# Side-chain preferences at an antibody interface with a PUA domain-containing protein

The target was a PUA domain-containing protein from Thermoplasmata, or possibly one domain of it. The site spanned strands, helices and loops, mixing hydrophobic patches with charged side chains.

Target sequence: MFKKLKEDDLICRFVIDGNDNKIGESIALDGDILIVKSKNKFLGIPLKHVEDVGKALKVKGLINYDKAEEMGKEWYRRNGGLQVGDSG

Starting antibody Fv: VH: QVQLVQSGAEVKKPGASVKVSCKASGYTFTDYFMNWVRQAPRQGLEWMGMISPFAGNTRYAQKFKDRVTMTRDTSTSTVYMELSSLRSEDTAVYYCARGTSIHDPREGLDYWGQGTLVTVSS VL: DIVMTQTPLSLSVTPGQPASISCRSSESLEDPDGETYLYWYLHKPGQPPQLLIYLVSNRASGVPDRFSGSGSGTDFTLKISRVEAEDVGVYYCMQHFDHPLTFGGGTKVEIK

Here is the predicted structure of the unmutated complex.
Amino acid sequence: MFKKLKEDDLICRFVIDGNDNKIGESIALDGDILIVKSKNKFLGIPLKHVEDVGKALKVKGLINYDKAEEMGKEWYRRNGGLQVGDSG
Amino acid sequence: QVQLVQSGAEVKKPGASVKVSCKASGYTFTDYFMNWVRQAPRQGLEWMGMISPFAGNTRYAQKFKDRVTMTRDTSTSTVYMELSSLRSEDTAVYYCARGTSIHDPREGLDYWGQGTLVTVSS
Amino acid sequence: DIVMTQTPLSLSVTPGQPASISCRSSESLEDPDGETYLYWYLHKPGQPPQLLIYLVSNRASGVPDRFSGSGSGTDFTLKISRVEAEDVGVYYCMQHFDHPLTFGGGTKVEIK
């Protein structure tokens, strides 16, 4: 039986790039966008680029960090994340 | 001051469901995952799952996946855990515990509720 | 699931003497950046569990400095330099390297 990834399998996961370097940890889903906390930023990564490799979620291909950060910032703003001094 | 206040003790028959609440205060509710951990008599601590109050995303331990549902109400800063098809081995104290922040996702269950005893007996 | 094994199962300690609790994980808890996801909790009678140590060796807020944690990979230790009456309870290690979160079986610490 093939099972697609479900929302409850995708949060609180380590997220790695194609070279197995840690990008961050998944903290939310926004539709088909995985939200990843990476140092002081939120990144939005389309799920179509994400593969579950067991101990982590792997982002396949080159990551456009400028776009990912833009999507993460927009996600945070839409969900009421305007608190002054709220830095990770 | 962070506080997690849970609903009171419950007595249930096998096959019933129970819904335990956990009301949070003293912090930004949507910034932290909420976990549920239980302890049966003479047993250790057993993690059941977690919920993001921000988006409502959940993650359940496989053992409970078919019987547990976690929900939240952001307007009352309250998380709920419902366990269905109860059996005598579900008799336990159920704790909510605040976990990983979305801003600094380092693990740890740093604040715990007082616990809710659920007794399942025929 | 990552299995967490604690030894000993119980300790009876004279007040003022040191105590040491071992925790072993079935897999490494260390990520590529060197961060290790191992935690210690104390469950005192009549109270909920409380976080003592996070990320192997960091004391949680309000935890006395007689508590210290150490270890790496799969082997971890909690030490109490001088056990006091208020330290009675069951100590648990926990990992959050992988899901589900799993706890050790517990170590009961008693006075005398």

Residues are numbered sequentially along each chain, without an antibody numbering scheme. Nothing was measured: all structures and effects on binding were computed. Each mutant was built from and compared with the current lead, initially the starting Fv.

## Contacts across the heavy and light chains

Light-chain D33E was predicted to leave binding essentially unchanged. Both acids rested against target Lys22, suggesting that this CDR-L1 position had room for an extra methylene.

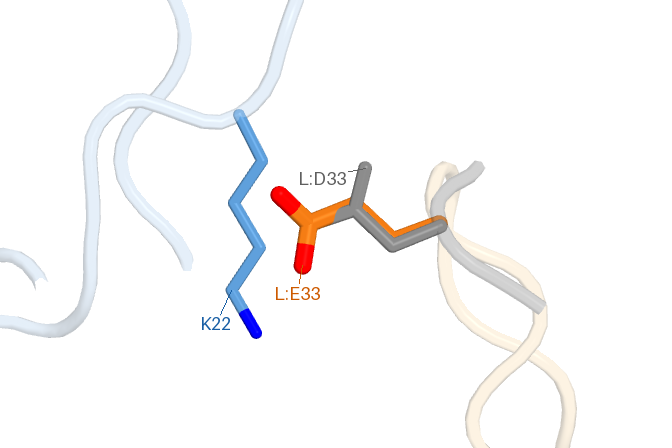
Light-chain D33E beside target Lys22, with the old side chain gray, the new one orange and the target's residues blue. These views use one predicted model apiece and draw its polar contacts as dashes; a bond that most other predictions lack is treated as absent in the text.

Heavy-chain S52T + light-chain D31E was predicted to weaken binding greatly. Heavy-chain Ser52 had only grazed target Ile27, while light-chain Asp31 had formed a salt bridge with target Lys22. The mutant could not be placed reliably, so neither crowding by threonine nor a displaced charge could be confirmed as the cause.

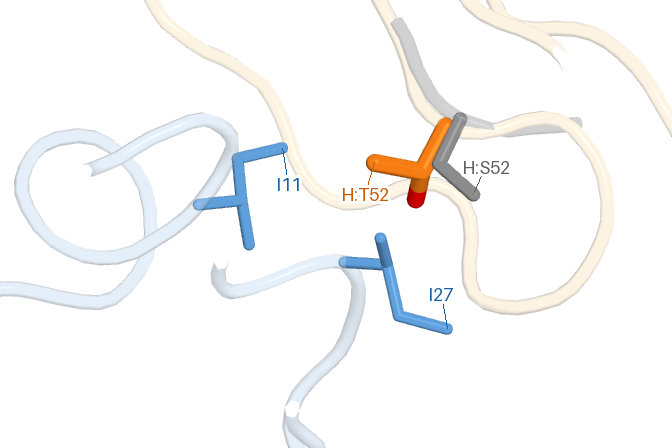
Heavy-chain S52T, overlaid on the earlier pose, with target Ile11 and Ile27.

Heavy-chain R59E + light-chain Y37F was computed to be strongly unfavorable. Heavy-chain Arg59 had lain against target Asp8 and hydrogen-bonded to the target Ile11 backbone, although near target Arg13. Light-chain Tyr37 had touched target Phe14 and hydrogen-bonded to target Lys22. An acid beside target Asp8 or loss of the tyrosine hydroxyl might have been responsible, but no dependable complex emerged.

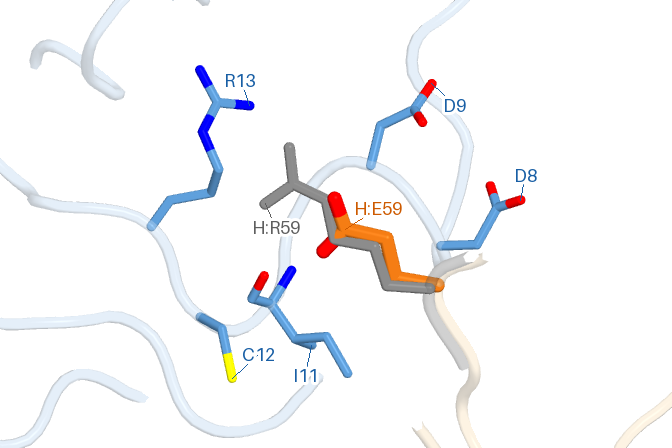
Heavy-chain R59E, overlaid on the earlier pose, with target Asp8, Ile11 and Arg13.

For heavy-chain H103G, the predicted effect was strongly negative. This CDR-H3 histidine had packed against target Phe42 and Tyr76, with its backbone hydrogen-bonded to target Lys37. The mutant's placement was uncertain, but glycine presumably left the aromatic patch uncovered.

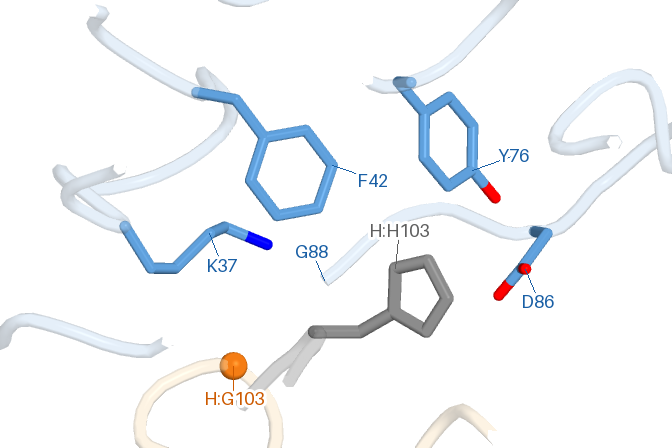
Heavy-chain H103G, overlaid on the earlier pose, with target Lys37, Phe42 and Tyr76.

Heavy-chain F33L + light-chain F97L was predicted to weaken binding. Heavy-chain Leu33 kept contact with target Cys12 but lost Ile11 and Ile27. Light-chain Leu97 still met target Phe14, while its neighbor Asp98 lost a salt bridge to target Lys55. Leucines probably covered this surface less fully than rings, though the two mutations' contributions could not be separated.

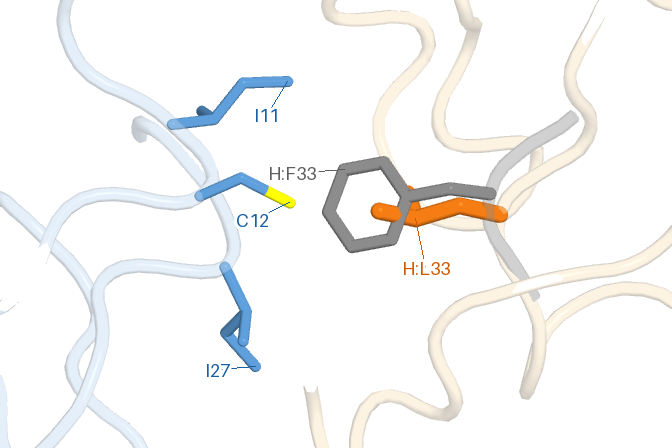
Heavy-chain F33L with target Ile11, Cys12 and Ile27.

Heavy-chain D31S + E107D was computed to be neutral. Neither position engaged the target consistently before or after mutation, which probably explained the tolerance.

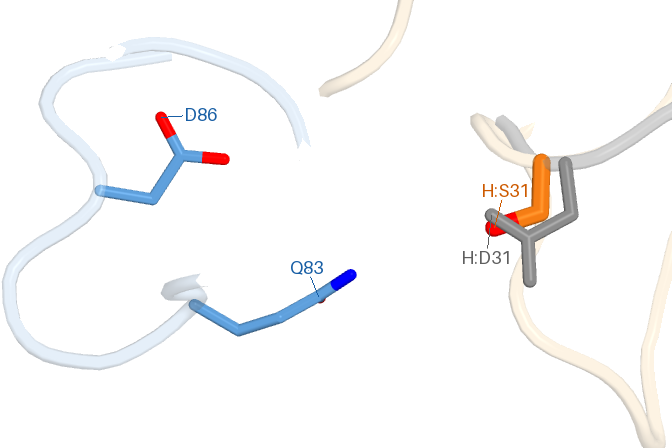
Heavy-chain D31S with target Gln83 and Asp86.

Heavy-chain M50R + R59E was predicted to weaken binding severely, and its binding geometry was unresolved. Heavy-chain Met50 had touched target Cys12, where arginine might have buried a charge. Both mutants containing R59E fared poorly, consistent with repulsion from target Asp8, but that mutation was never examined alone.

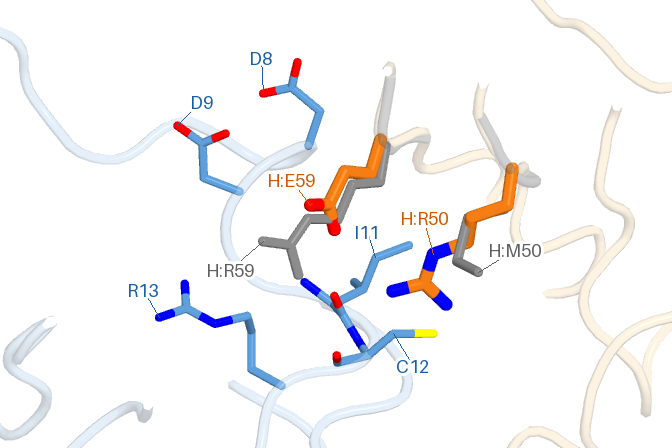
Heavy-chain M50R + R59E, overlaid on the earlier pose, with target Asp8, Cys12 and Arg13.

## Loops facing the target's strands and lysines

Heavy-chain D104G was predicted to strengthen binding greatly, and the mutant became the current lead. The aspartate had made no persistent contact, whereas the backbones of heavy-chain Gly104 and Ser101 now hydrogen-bonded to target Lys37. Heavy-chain His103 gave up its own bond to that lysine, and heavy-chain Phe33 and Pro105 lost contact with target Cys12 and Glu25, respectively. Glycine's conformational freedom probably let CDR-H3 settle around the lysine.

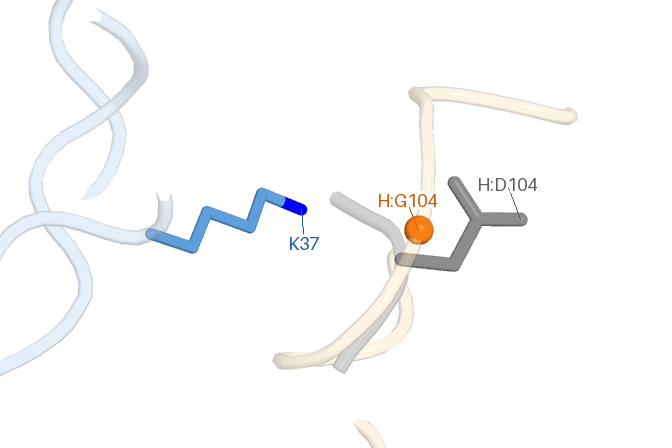
Heavy-chain D104G with target Lys37.

Heavy-chain N57Q + light-chain Y37K was computed to be favorable, and both mutations were carried forward. In the preceding lead, heavy-chain Asn57 had touched target Ile11; the longer glutamine reached target Ala28 and Leu29 and hydrogen-bonded to the latter's backbone. Light-chain Lys37 stayed against target Phe14 but replaced a hydrogen bond to target Lys22 with a nearby like charge. Meanwhile, light-chain Pro32 gained contact with target Phe14, Ile16 and Lys22. The added packing may have outweighed the repulsion, although neither mutation could be credited alone.

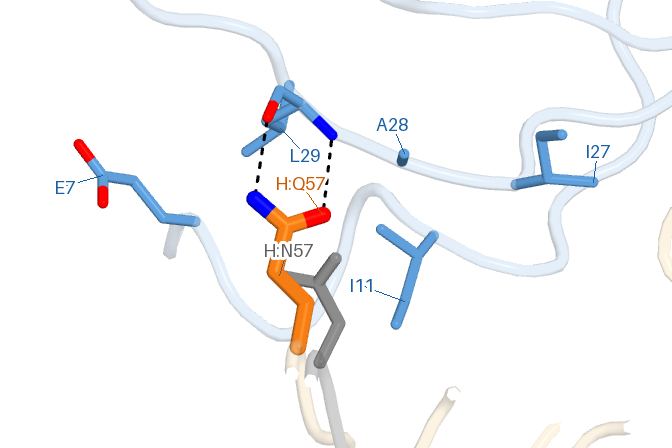
Heavy-chain N57Q with target Ile11, Ala28 and Leu29.

The predicted effect of light-chain D31V was negative. Valine preserved contact with target Phe14 but could not form the salt bridge to target Lys22, and light-chain Pro32 lost contact with both. The aspartate apparently helped hold CDR-L1 in place.

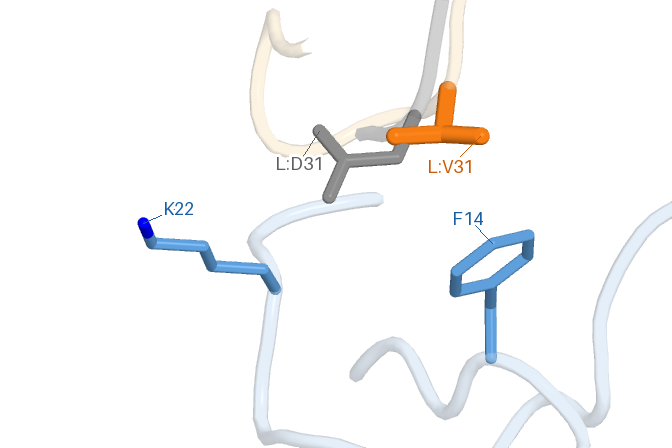
Light-chain D31V with target Phe14 and Lys22.

Light-chain D31M was computed to be strongly unfavorable. Methionine likewise touched target Phe14 without the salt bridge, and light-chain Pro32 now lost target Ile16 as well as Phe14 and Lys22. This wider disengagement may have explained the larger penalty.

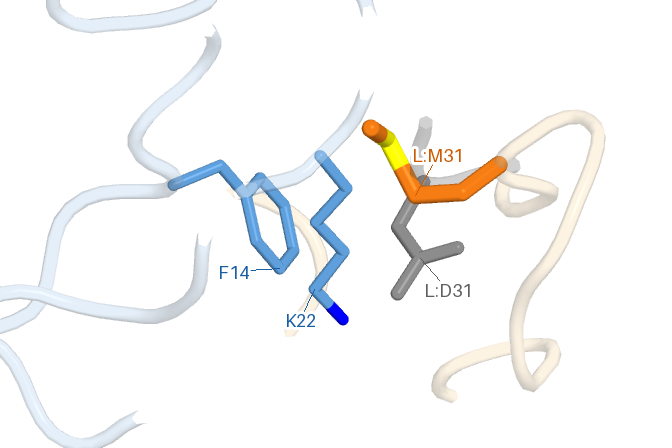
Light-chain D31M with target Phe14 and Lys22.

## The aromatic helix face and neighboring strands

Heavy-chain F54V was predicted to leave binding about the same and was not retained. Valine kept contact with target Trp75 and Asn79 but lost Tyr76, while heavy-chain Arg59 gained a hydrogen bond to the target Asp9 backbone. A smaller hydrophobic group seemed sufficient here.

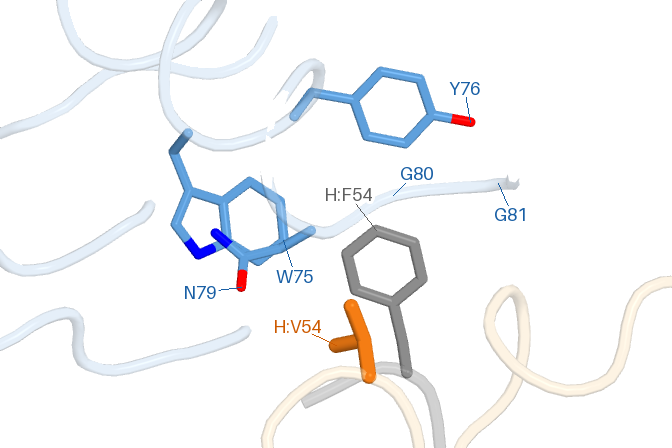
Heavy-chain F54V with target Trp75, Tyr76 and Asn79.

Heavy-chain R106Q was predicted to weaken binding. In the current lead, the arginine formed a salt bridge with target Glu25, lay against target Phe14 and hydrogen-bonded to the target Cys12 backbone. Glutamine, shorter and uncharged, merely brushed the glutamate. Gains elsewhere, including a hydrogen bond between heavy-chain His103 and target Tyr76, apparently did not compensate.

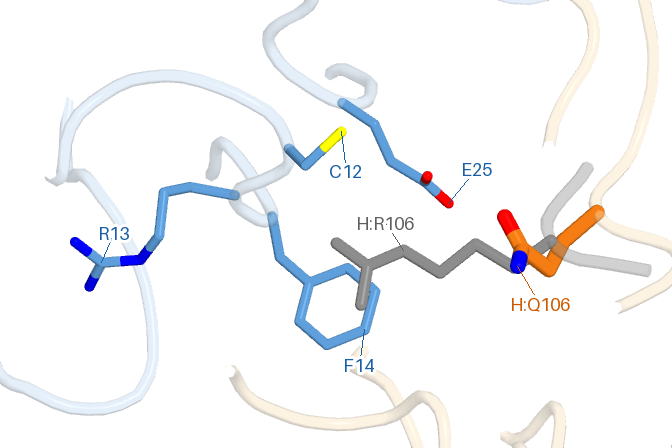
Heavy-chain R106Q with target Cys12, Phe14 and Glu25.

For heavy-chain H103F, the predicted effect was neutral, and histidine was kept. Both rings packed against target Phe42 and Tyr76. Together with the glycine mutant, this suggested that ring packing mattered more than histidine's polarity.

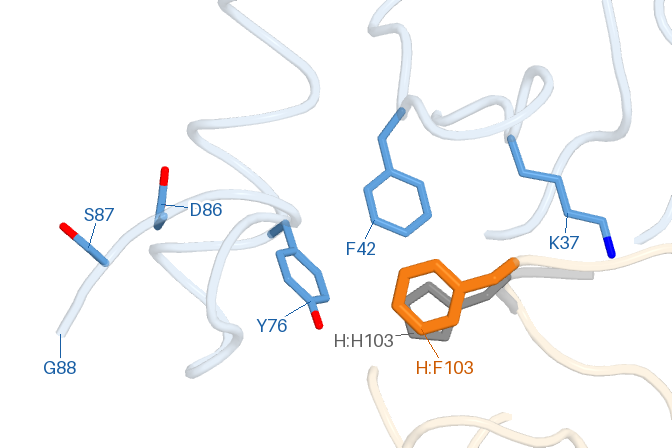
Heavy-chain H103F with target Phe42 and Tyr76.

Heavy-chain A55V was predicted to strengthen binding and was incorporated into the current lead. Alanine had scarcely reached target Ala28, whereas valine rested against target Trp75. Its additional methyl groups probably buried more of the indole surface.

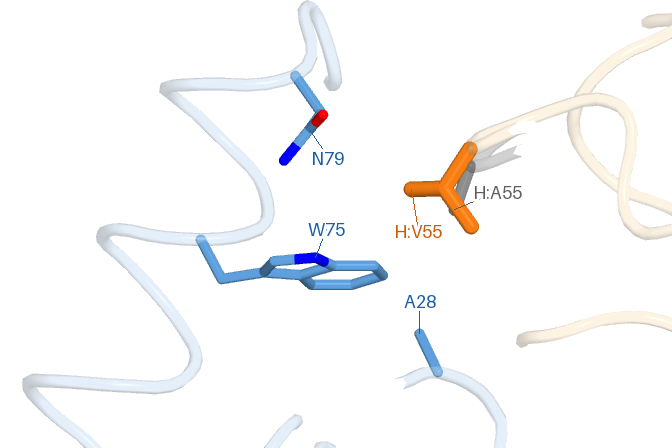
Heavy-chain A55V with target Ala28 and Trp75.

## Backbone and packing contacts of CDR-H3, CDR-L1 and CDR-H2

Heavy-chain G104K was computed to be unfavorable. The new lysine found no lasting partner, and the backbone hydrogen bonds from heavy-chain positions 101 and 104 to target Lys37 disappeared. Since both aspartate and lysine were inferior to glycine, backbone freedom seemed a better explanation than charge repulsion alone.

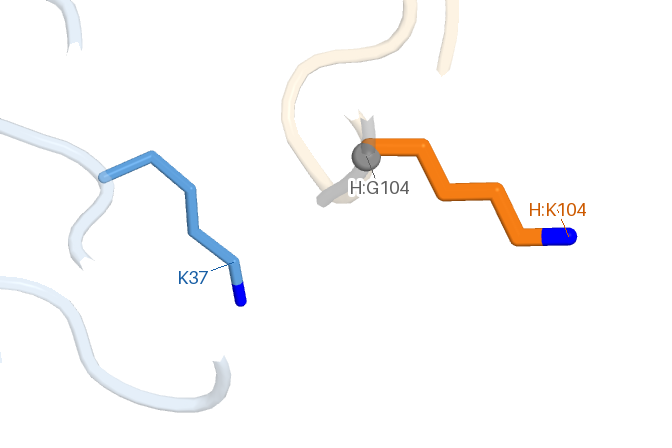
Heavy-chain G104K with target Lys37.

Light-chain P32W had a strongly negative predicted effect. Tryptophan retained contact with target Phe14 and Lys22 and added a hydrogen bond from its backbone to that lysine, but lost target Ile16. These contacts hardly explained so large a penalty; proline's compact, rigid ring may have helped shape the loop.

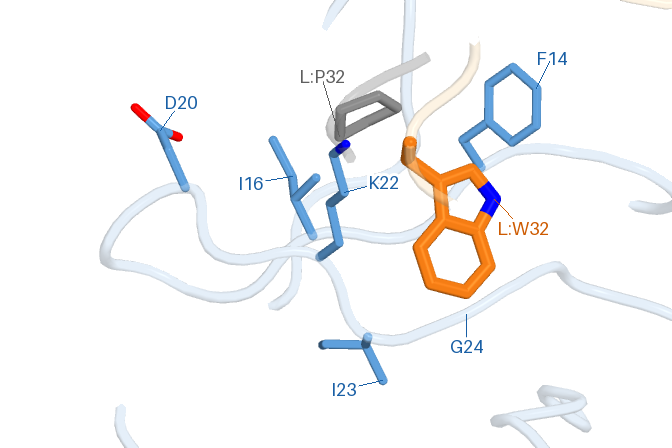
Light-chain P32W with target Phe14, Ile16 and Lys22.

Heavy-chain Q57W was predicted to weaken binding. Tryptophan preserved packing with target Ile11, Ala28 and Leu29 and the bond to the leucine's backbone, but lost the hydrogen bond that glutamine made to target Glu7 in the current lead. That loss, or the added bulk, apparently outweighed a new salt bridge between heavy-chain Arg59 and target Asp9.

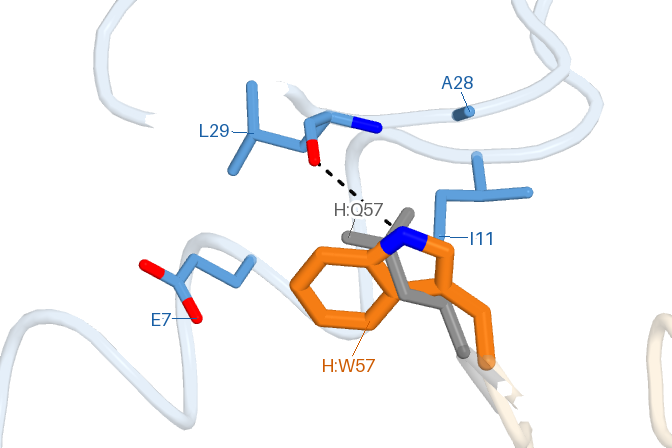
Heavy-chain Q57W with target Glu7, Ile11, Ala28 and Leu29.

## The interface as a whole

The best design combined heavy-chain A55V + N57Q + D104G with light-chain Y37K. It was predicted to bind far more favorably than the starting Fv, through a confidently modelled interface.

Final sequence: VH: QVQLVQSGAEVKKPGASVKVSCKASGYTFTDYFMNWVRQAPRQGLEWMGMISPFVGQTRYAQKFKDRVTMTRDTSTSTVYMELSSLRSEDTAVYYCARGTSIHGPREGLDYWGQGTLVTVSS VL: DIVMTQTPLSLSVTPGQPASISCRSSESLEDPDGETKLYWYLHKPGQPPQLLIYLVSNRASGVPDRFSGSGSGTDFTLKISRVEAEDVGVYYCMQHFDHPLTFGGGTKVEIK

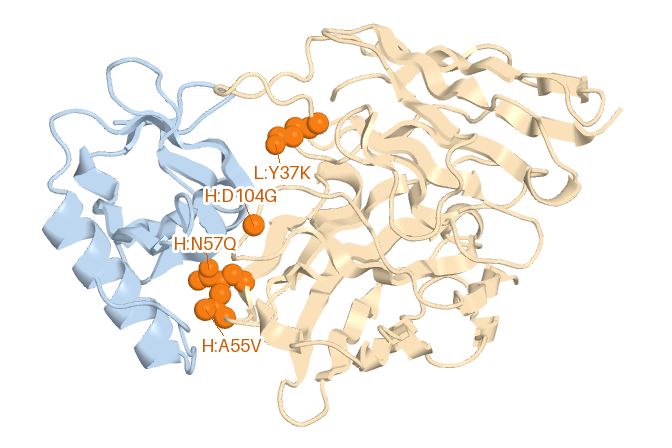
The final complex, with the target pale blue, the binder pale orange and side chains that differ from the start as orange spheres.

In heavy-chain CDR-H3, the predictions favored Gly104 for backbone bonding to target Lys37, a ring at 103 against target Phe42 and Tyr76, and Arg106 opposite target Glu25. In CDR-H2, they favored hydrophobic residues at 54 and 55 against target Trp75, with valine sufficient at either, and glutamine over tryptophan at 57. On the light chain, they favored Asp31 paired with target Lys22, and Pro32 against target Phe14 and Ile16. Support for keeping heavy-chain Phe33, Met50, Ser52 and Arg59, and light-chain Lys37 and Phe97, came only from paired mutations.

The predictions argued against removing the ring at heavy-chain 103, placing a charged side chain at 104 or neutralizing 106, and against a hydrophobic residue at light-chain 31 or a bulky one at 32. Added hydrophobic bulk was computed to help beside target Trp75, but not where it displaced a polar partner of target Lys22 or Glu7.